Substitutions in a nanobody against a DinB family protein

A loop methionine stood out on the target, a DinB family protein from a Chloroflexota bacterium, where it met the starting nanobody's framework, CDR2 and CDR3. All structures and binding effects described here were computed, and none should be taken as an experimental finding.

Target sequence: MTNEPDRIIVQNRIDFVTGAVRRYVDDVDAVARLGVRAGELLEGRRAAALHAEPAEGEWSASRTLGHMIAYLRALQDQVTRMAWMTDPVLPVVDDEAEAERNAWTSQEPEQLLASLTGEVEAIEELLKYLPDSSWGRAGLHPMMGRRSIIQQVRGAVGHLDGHLDQVESALAAQGR

Starting nanobody: EVQLVESGGGLVQAGGSLRLSCVASGIQKMYNDDAWYRQPPGNERDWVATIIWIETNAADSVKGRFTVSRDNAKNTLYLQMNSLEPEDTATYYCWDQPKHIWGQGTLVTVSS

A model of the two together, with the target as the first chain:
């Protein structure tokens, strides 16, 4: 299934208004904290601990981190589309395809952390310079229906923070 | 070889309630990016409701009447359907986004 928008009509958009009140600073900061928390969880961890599945059929810490990386990449695309397009169809993650392409469970902890923090920083930069008026722009999410940038950012923070809880649990099962 | 199995469908009178369940086979976990879709007779499959971690949303046509939830201990996704209308007649499917798989479906028939 592709999530490409069928009807992209690019119009003259006013993308950023300098001097606008920064109403969503707390939401941008919440995104940034995901990277900080991931760094704290991975501090001193060995690859074997990240790759071990805590139980049969459960994702390892590295598989979960890979999902988060892919999710952040999709979020960046979603926000970009909503900022520049009218009611775009929003791309979502195909986790099995991304796992095959990236081989998350074969990567070193430093590679995974660098990828995750790089995506967090990319999203942070995108959001930091969005005008407040853009945060209400919306798209069509295949699984959540009509969603605004506000909703997607806040939802992503909660979702990914939950996955960091999952990472923490998987690592605790392995010891230090 | 993971399978999603829906249950709880059946015949119900308008105004009634049903609770659908969806469970992954074996010990496989659903990772909380899950949705319900439905296919009315002779029509395309439509989105019904989604849960992503703790956040939920539902289609406007069912909002306020249908609630999606999950029980992690039982590895089960639920759809509570209240105030059912004949227009809700459809085969209901669960979808697990991370594994990219559909269930087999469970038929719900709402009689007037």
């Amino acid at each position: 299934m592709t999530n490409e928008p069928d009807r992209i009509i690019v119009q003259n958009r006013i993308d950023f208004v300098t001097g606008a009140v920064r109403r969503y600073v707390d939401d941008v900061d919440a995104v940034a904290r995901l990277g900080v928390r991931a760094g704290e969880l991975l501090e001193g961890r060995r690859a074997a601990a990240l790759h071990a599945e805590p139980a049969e059929g459960e994702w390892s810490a590295s598989r979960t981190l890979g999902h988060m990386i892919a999710y952040l990449r999709a979020l960046q695309d979603q926000v970009t589309r909503m900022a520049w397009m009218t009611d775009p169809v929003l791309p979502v993650v195909d986790d099995e395809a991304e796992a095959e392409r990236n081989a998350w469970t074969s990567q070193e902890p430093e590679q995974l952390l660098a990828s995750l923090t790089g995506e967090v920083e990319a999203i942070e930069e995108l959001l930091k310079y969005l005008p407040d008026s853009s945060w209400g722009r919306a798209g069509l999410h295949p699984m959540m229906g009509r969603r605004s940038i506000i909703q997607q950012v806040r939802g992503a923070v909660g979702h990914l923070d939950g996955h960091l809880d999952q990472v923490e649990s998987a690592l605790a099962a392995q010891g230090r | 070889e993971v399978q999603l199995v829906e249950s709880g469908g059946g015949l119900v009178q308008a105004g009634g309630s049903l609770r659908l369940s969806c469970v992954a086979s074996g010990i496989q976990k659903m990772y909380n990016d899950d949705a319900w879709y439905r296919q009315p007779p002779g029509n395309e499959r439509d989105w019904v409701a989604t849960i992503i971690w703790i956040e939920t949303n539902a289609a406007d046509s069912v909002k306020g009447r249908f609630t999606v939830s999950r029980d992690n201990a039982k590895n089960t996704l639920y759809l509570q359907m209240n105030s059912l209308e004949p227009e809700d007649t459809a085969t209901y499917y669960c979808w697990d986004q991370p594994k990219h798989i559909w269930g087999q479906g469970t038929l719900v028939t709402v009689s007037s």

Numbering runs sequentially along each chain rather than by an antibody scheme, and all substitutions were in the binder. The methionine was target M143. Elsewhere, the binder reached a target helix carrying H159 and a target loop carrying W59.

The first variant combined I to Q at position 52 with E to D at position 55, both in CDR2. I52 had rested on target M144 and H159, while E55 touched M144 and formed a salt bridge with target R147. This variant was predicted to be a stronger binder than the start and was carried forward. Q52 added a hydrogen bond to target H159, and D55 kept the salt bridge while settling against target G155. Binder D33 gained a hydrogen bond to target H163, though binder Y37 lost one to target P142. A polar partner for histidine and a shorter acid may both have fitted better.

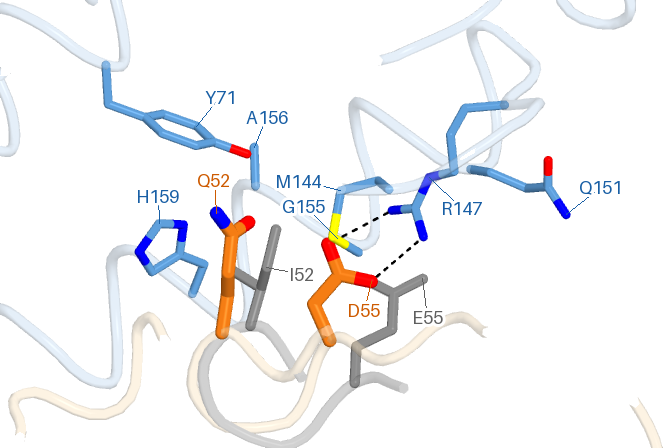
I to Q at position 52 and E to D at position 55, with old side chains gray, new ones orange, and target residues including M144, R147 and H159 blue. These views use one predicted model apiece and draw its polar contacts as dashes; the text goes by what most predictions agree on, which may be fewer bonds.

In CDR1, Y to I at position 31 came with D to R at position 33. Y31 had lain along target G57 to W59, and D33 had hydrogen-bonded to target H67, H159 and H163. With these applied, contact with the target was expected to weaken greatly, and the variant was dropped. It could not be placed reliably, perhaps because a long, positive arginine suited the histidine cluster poorly.

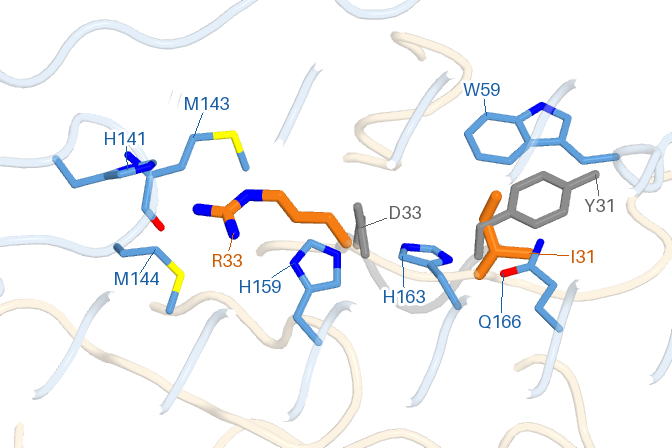
Y to I at position 31 and D to R at position 33, laid onto the earlier pose beside target W59, H159 and H163.

D to T at position 55 was paired with P to R at position 98, in CDR3. D55 had bridged to target R147, and P98 had leaned on target W59. Predicted affinity turned out far lower, so neither was kept. No dependable pose emerged. Threonine could not supply the acid's charge, and arginine may have been too long for the proline's place.

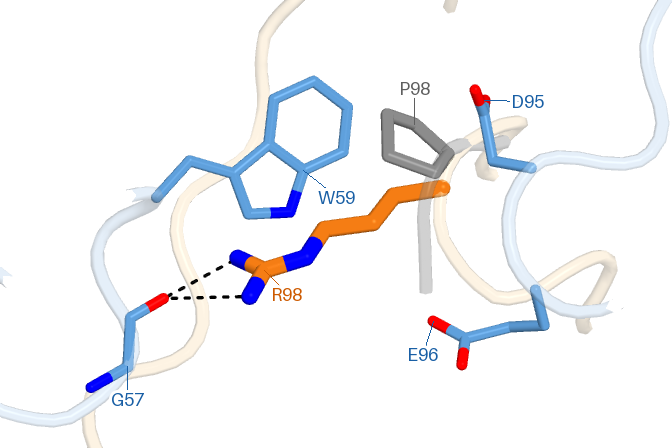
P to R at position 98 near target W59, D95 and E96.

D to F at position 33 and W to A at position 53 replaced the acid at the histidines and a CDR2 ring covering target H159, G162 and H163. Modelled binding was severely impaired, and the pair was discarded. The binder shifted, with F33 against target H141, M143 and M144, and A53 only grazing H159. Binder W47 lost its hold on M143. Both substitutions probably loosened the grip on the helix.

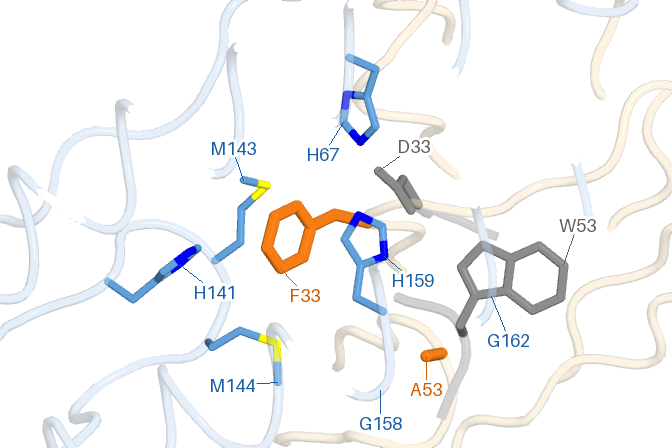
D to F at position 33 and W to A at position 53 among target H141, M143, M144 and H159.

Y to P at position 31 removed a tyrosine that had touched target E58 and W59 and hydrogen-bonded to the backbone of G57 and W59. The variant was the stronger predicted binder and became the best design so far. P31 only brushed target H163 and Q166, while binder W53 gained contact with Q166. The contacts did not readily explain the gain, though losing a bulky ring may have eased the fit against the helix.

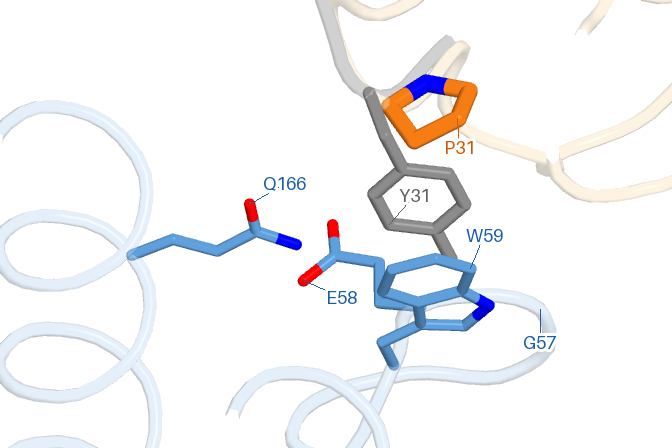
Y to P at position 31 with target G57, E58, W59 and Q166.

K to V at position 29 accompanied Q to L at position 97. K29 in CDR1 had formed a salt bridge with target E58, and Q97 in CDR3 had touched target M143. Binding was expected to weaken sharply, and neither was retained. Neither new side chain held a lasting contact, and binder Q52 lost its hydrogen bond to target H159. The hydrophobic replacements apparently offered nothing for the interactions they removed.

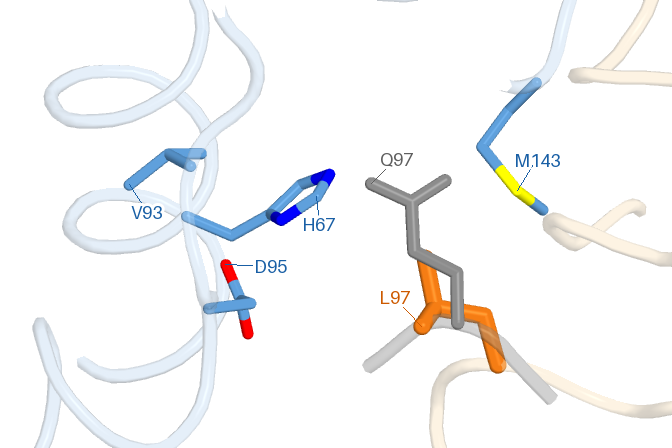
Q to L at position 97 near target V93, D95 and M143.

W to Q at position 53 was joined by D to N at position 55. W53 had spanned the target helix from H159 to Q166, and D55 had paired with target R147. Computed affinity came out much lower, leaving the best design so far in place. Both amides made only faint contact, and binder D33 lost its hydrogen bonds to target H67 and H159. The ring, the charge or both may have helped seat D33.

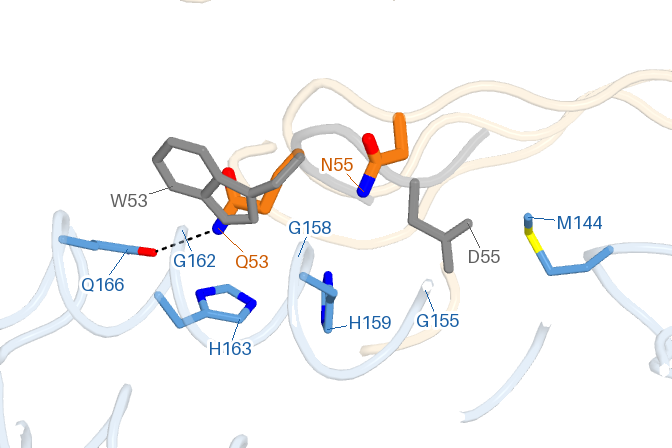
W to Q at position 53 and D to N at position 55 along target G155, H159, G162 and H163.

Q to N at position 28 and D to N at position 33 changed CDR1 residues that had met target G57 and the histidine cluster, respectively. Predicted binding was badly impaired, and the variant was set aside. Its placement was uncertain. Asparagine nearly matches aspartate in shape, hinting that charge mattered at position 33, although position 28 could have contributed.

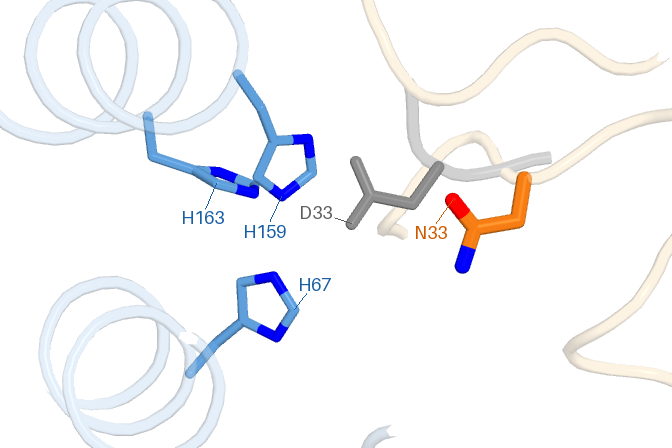
D to N at position 33 with target H67, H159 and H163.

Another variant carried D to I at position 33 and N to D at position 57. D33 had engaged the histidines, and N57 in CDR2 had hydrogen-bonded to the backbone of target M144. It was modelled as by far the weaker binder and was dropped. No trustworthy pose was found. Isoleucine's side chain cannot hydrogen-bond, and aspartate lacks asparagine's donor group, so both polar attachments may have suffered.

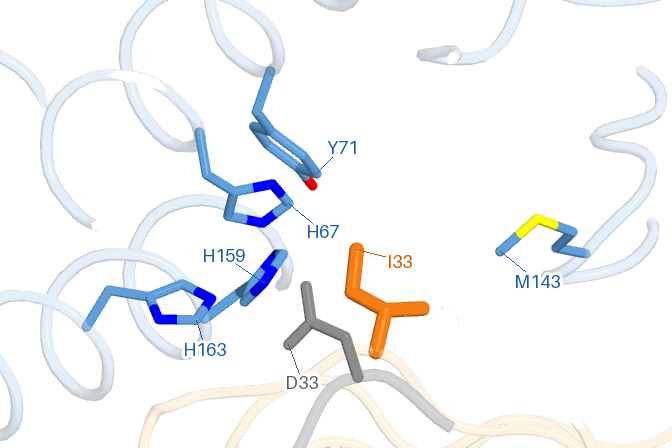
D to I at position 33, laid onto the earlier pose beside target H67, H159 and H163.

T to K at position 56 came with P to L at position 98. T56 in CDR2 had skimmed target M144 and R147, while P98 rested on target W59. With both applied, contact was expected to weaken greatly, and neither was kept. The binder's position was unresolved. Lysine may have been repelled by R147, or leucine may have altered the CDR3 loop.

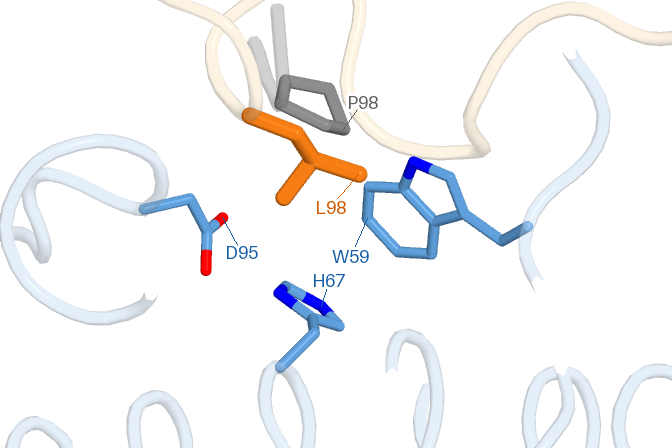
P to L at position 98 near target W59, H67 and D95.

Within CDR3, W to I at position 95 and P to K at position 98 replaced rings lying on target M143 and W59, respectively. Predicted affinity turned out far lower, and the pair was rejected. There was no reliable pose to inspect. Methionine packs well against aromatic faces, so losing tryptophan was one plausible cost.

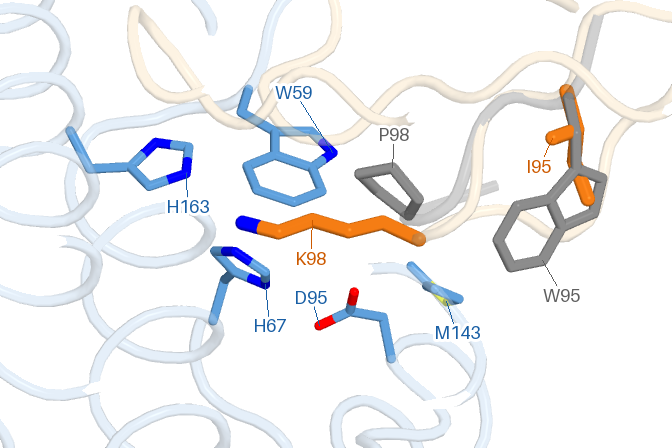
W to I at position 95 and P to K at position 98, laid onto the earlier pose by target W59 and M143.

D to P at position 55 and P to V at position 98 altered the partners of target R147 and W59. Computed binding was heavily impaired, so the best design so far stood. The variant found no convincing placement. Proline removed the charge at position 55 and may have strained CDR2, while valine's share remained unknown.

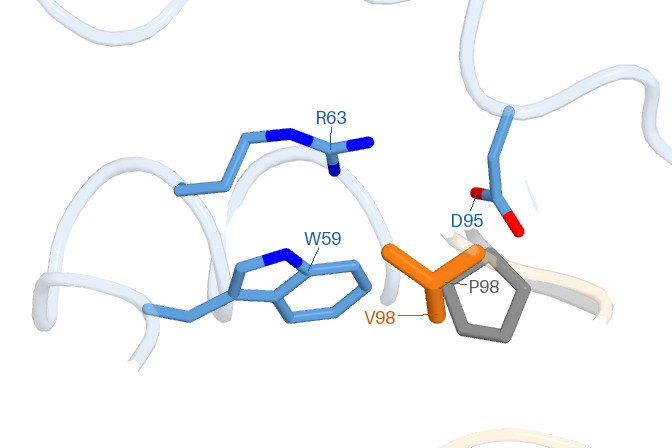
P to V at position 98, laid onto the earlier pose near target W59, R63 and D95.

P to G at position 98, made alone, removed the ring resting on target W59. The variant was predicted to be neither clearly stronger nor weaker, and proline stayed. G98 made only glancing contact with target W59, D95 and E96. Proline's packing therefore seemed dispensable, and the earlier losses more likely came from bulkier replacements or their companion substitutions.

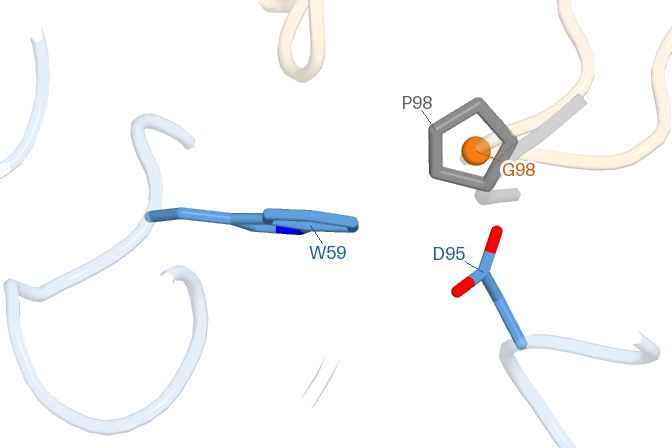
P to G at position 98 beside target W59 and D95.

P to N at position 31 was combined with I to L at position 54. P31 had scarcely reached target H163 and Q166, and I54 in CDR2 had sat on target G158. Contact with the target was expected to strengthen, and both were carried forward. N31 lay against target W59 and hydrogen-bonded to Q166, L54 stayed on G158, and binder D55 gained contact with target M144. A small amide linking loop and helix was a plausible cause, though leucine may have helped.

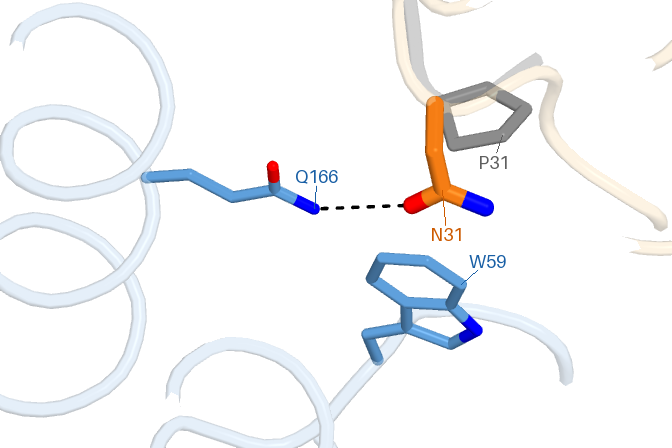
P to N at position 31 with target W59 and Q166.

D to E at position 33 came with D to L at position 55. The aspartates had held the histidine cluster and target R147, respectively. Modelled affinity proved much lower, and both aspartates stayed. No pose could be trusted. Leucine could not form the salt bridge, and glutamate, although still negative, may have been too long.

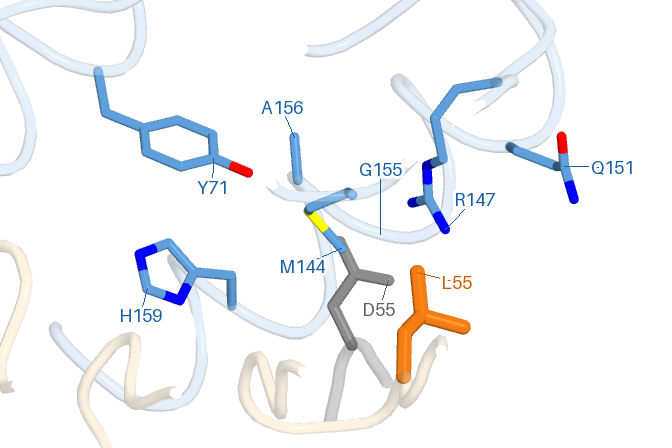
D to L at position 55 near target M144, R147 and G155.

D to T at position 33 was paired with P to K at position 98. D33 had bonded to the histidines, and P98 had touched target W59 and D95. Predicted binding was greatly impaired, and the variant was discarded. In a shifted pose, T33 met target M143, K98 hardly reached W59, and binder N31 and W47 lost their hydrogen bonds to target Q166 and M143. Neutral threonine probably could not hold the histidines.

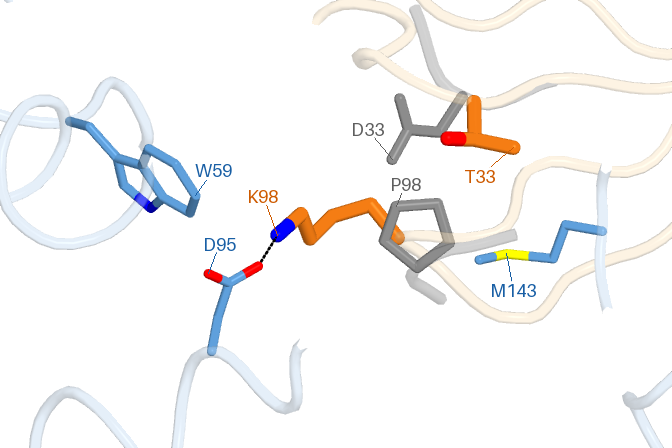
D to T at position 33 and P to K at position 98, with the old binder laid onto the new pose by target W59, D95 and M143.

D to Y at position 33 and L to A at position 54 replaced the partners of the histidines and of target G158. This variant was computed to be much the weaker binder and was not kept. The pose moved, placing Y33 against target H141, M143 and M144. A54 had no stable contact, and binder W53 left target H163. As with phenylalanine, the ring seemed to favor the methionines over the cluster.

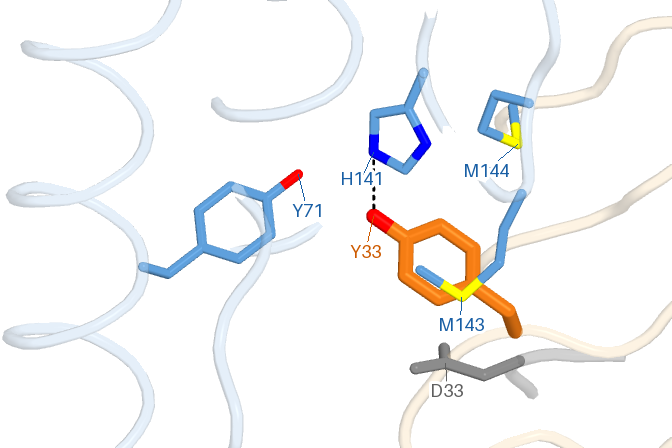
D to Y at position 33, with the old binder laid onto the new pose by target H141, M143 and M144.

The best design overall carried N31, Q52, L54 and D55. It was predicted to bind far better than the start, with a confidently modelled interface.

Final nanobody: EVQLVESGGGLVQAGGSLRLSCVASGIQKMNNDDAWYRQPPGNERDWVATIQWLDTNAADSVKGRFTVSRDNAKNTLYLQMNSLEPEDTATYYCWDQPKHIWGQGTLVTVSS

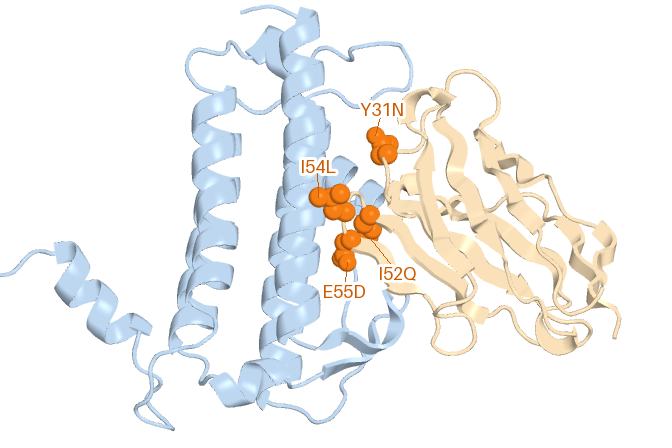
The whole final complex, with the target pale blue, the binder pale orange and side chains differing from the start as orange spheres.

The predictions favored a binder with aspartate at position 33 facing target H67, H159 and H163, tryptophan at 53 along the helix, and a short acid at 55 for target R147. Every variant that gave up one of these fared far worse, although each also carried another substitution. Amides suited positions 31 and 52, near target Q166 and H159, with an aliphatic side chain at 54 over target G158. Binder W47, T50, N57, W95 and Q97 held the target's M143 and M144, and binder K29 met target E58.

The predictions argued against bulky, neutral or positive side chains at position 33, against losing the charge at 55, and against making 29 and 97 hydrophobic together. Tyrosine at 31 was less favored than proline despite its richer contacts. Position 98 accepted proline or glycine, while larger residues there appeared only in paired variants with much weaker predicted binding.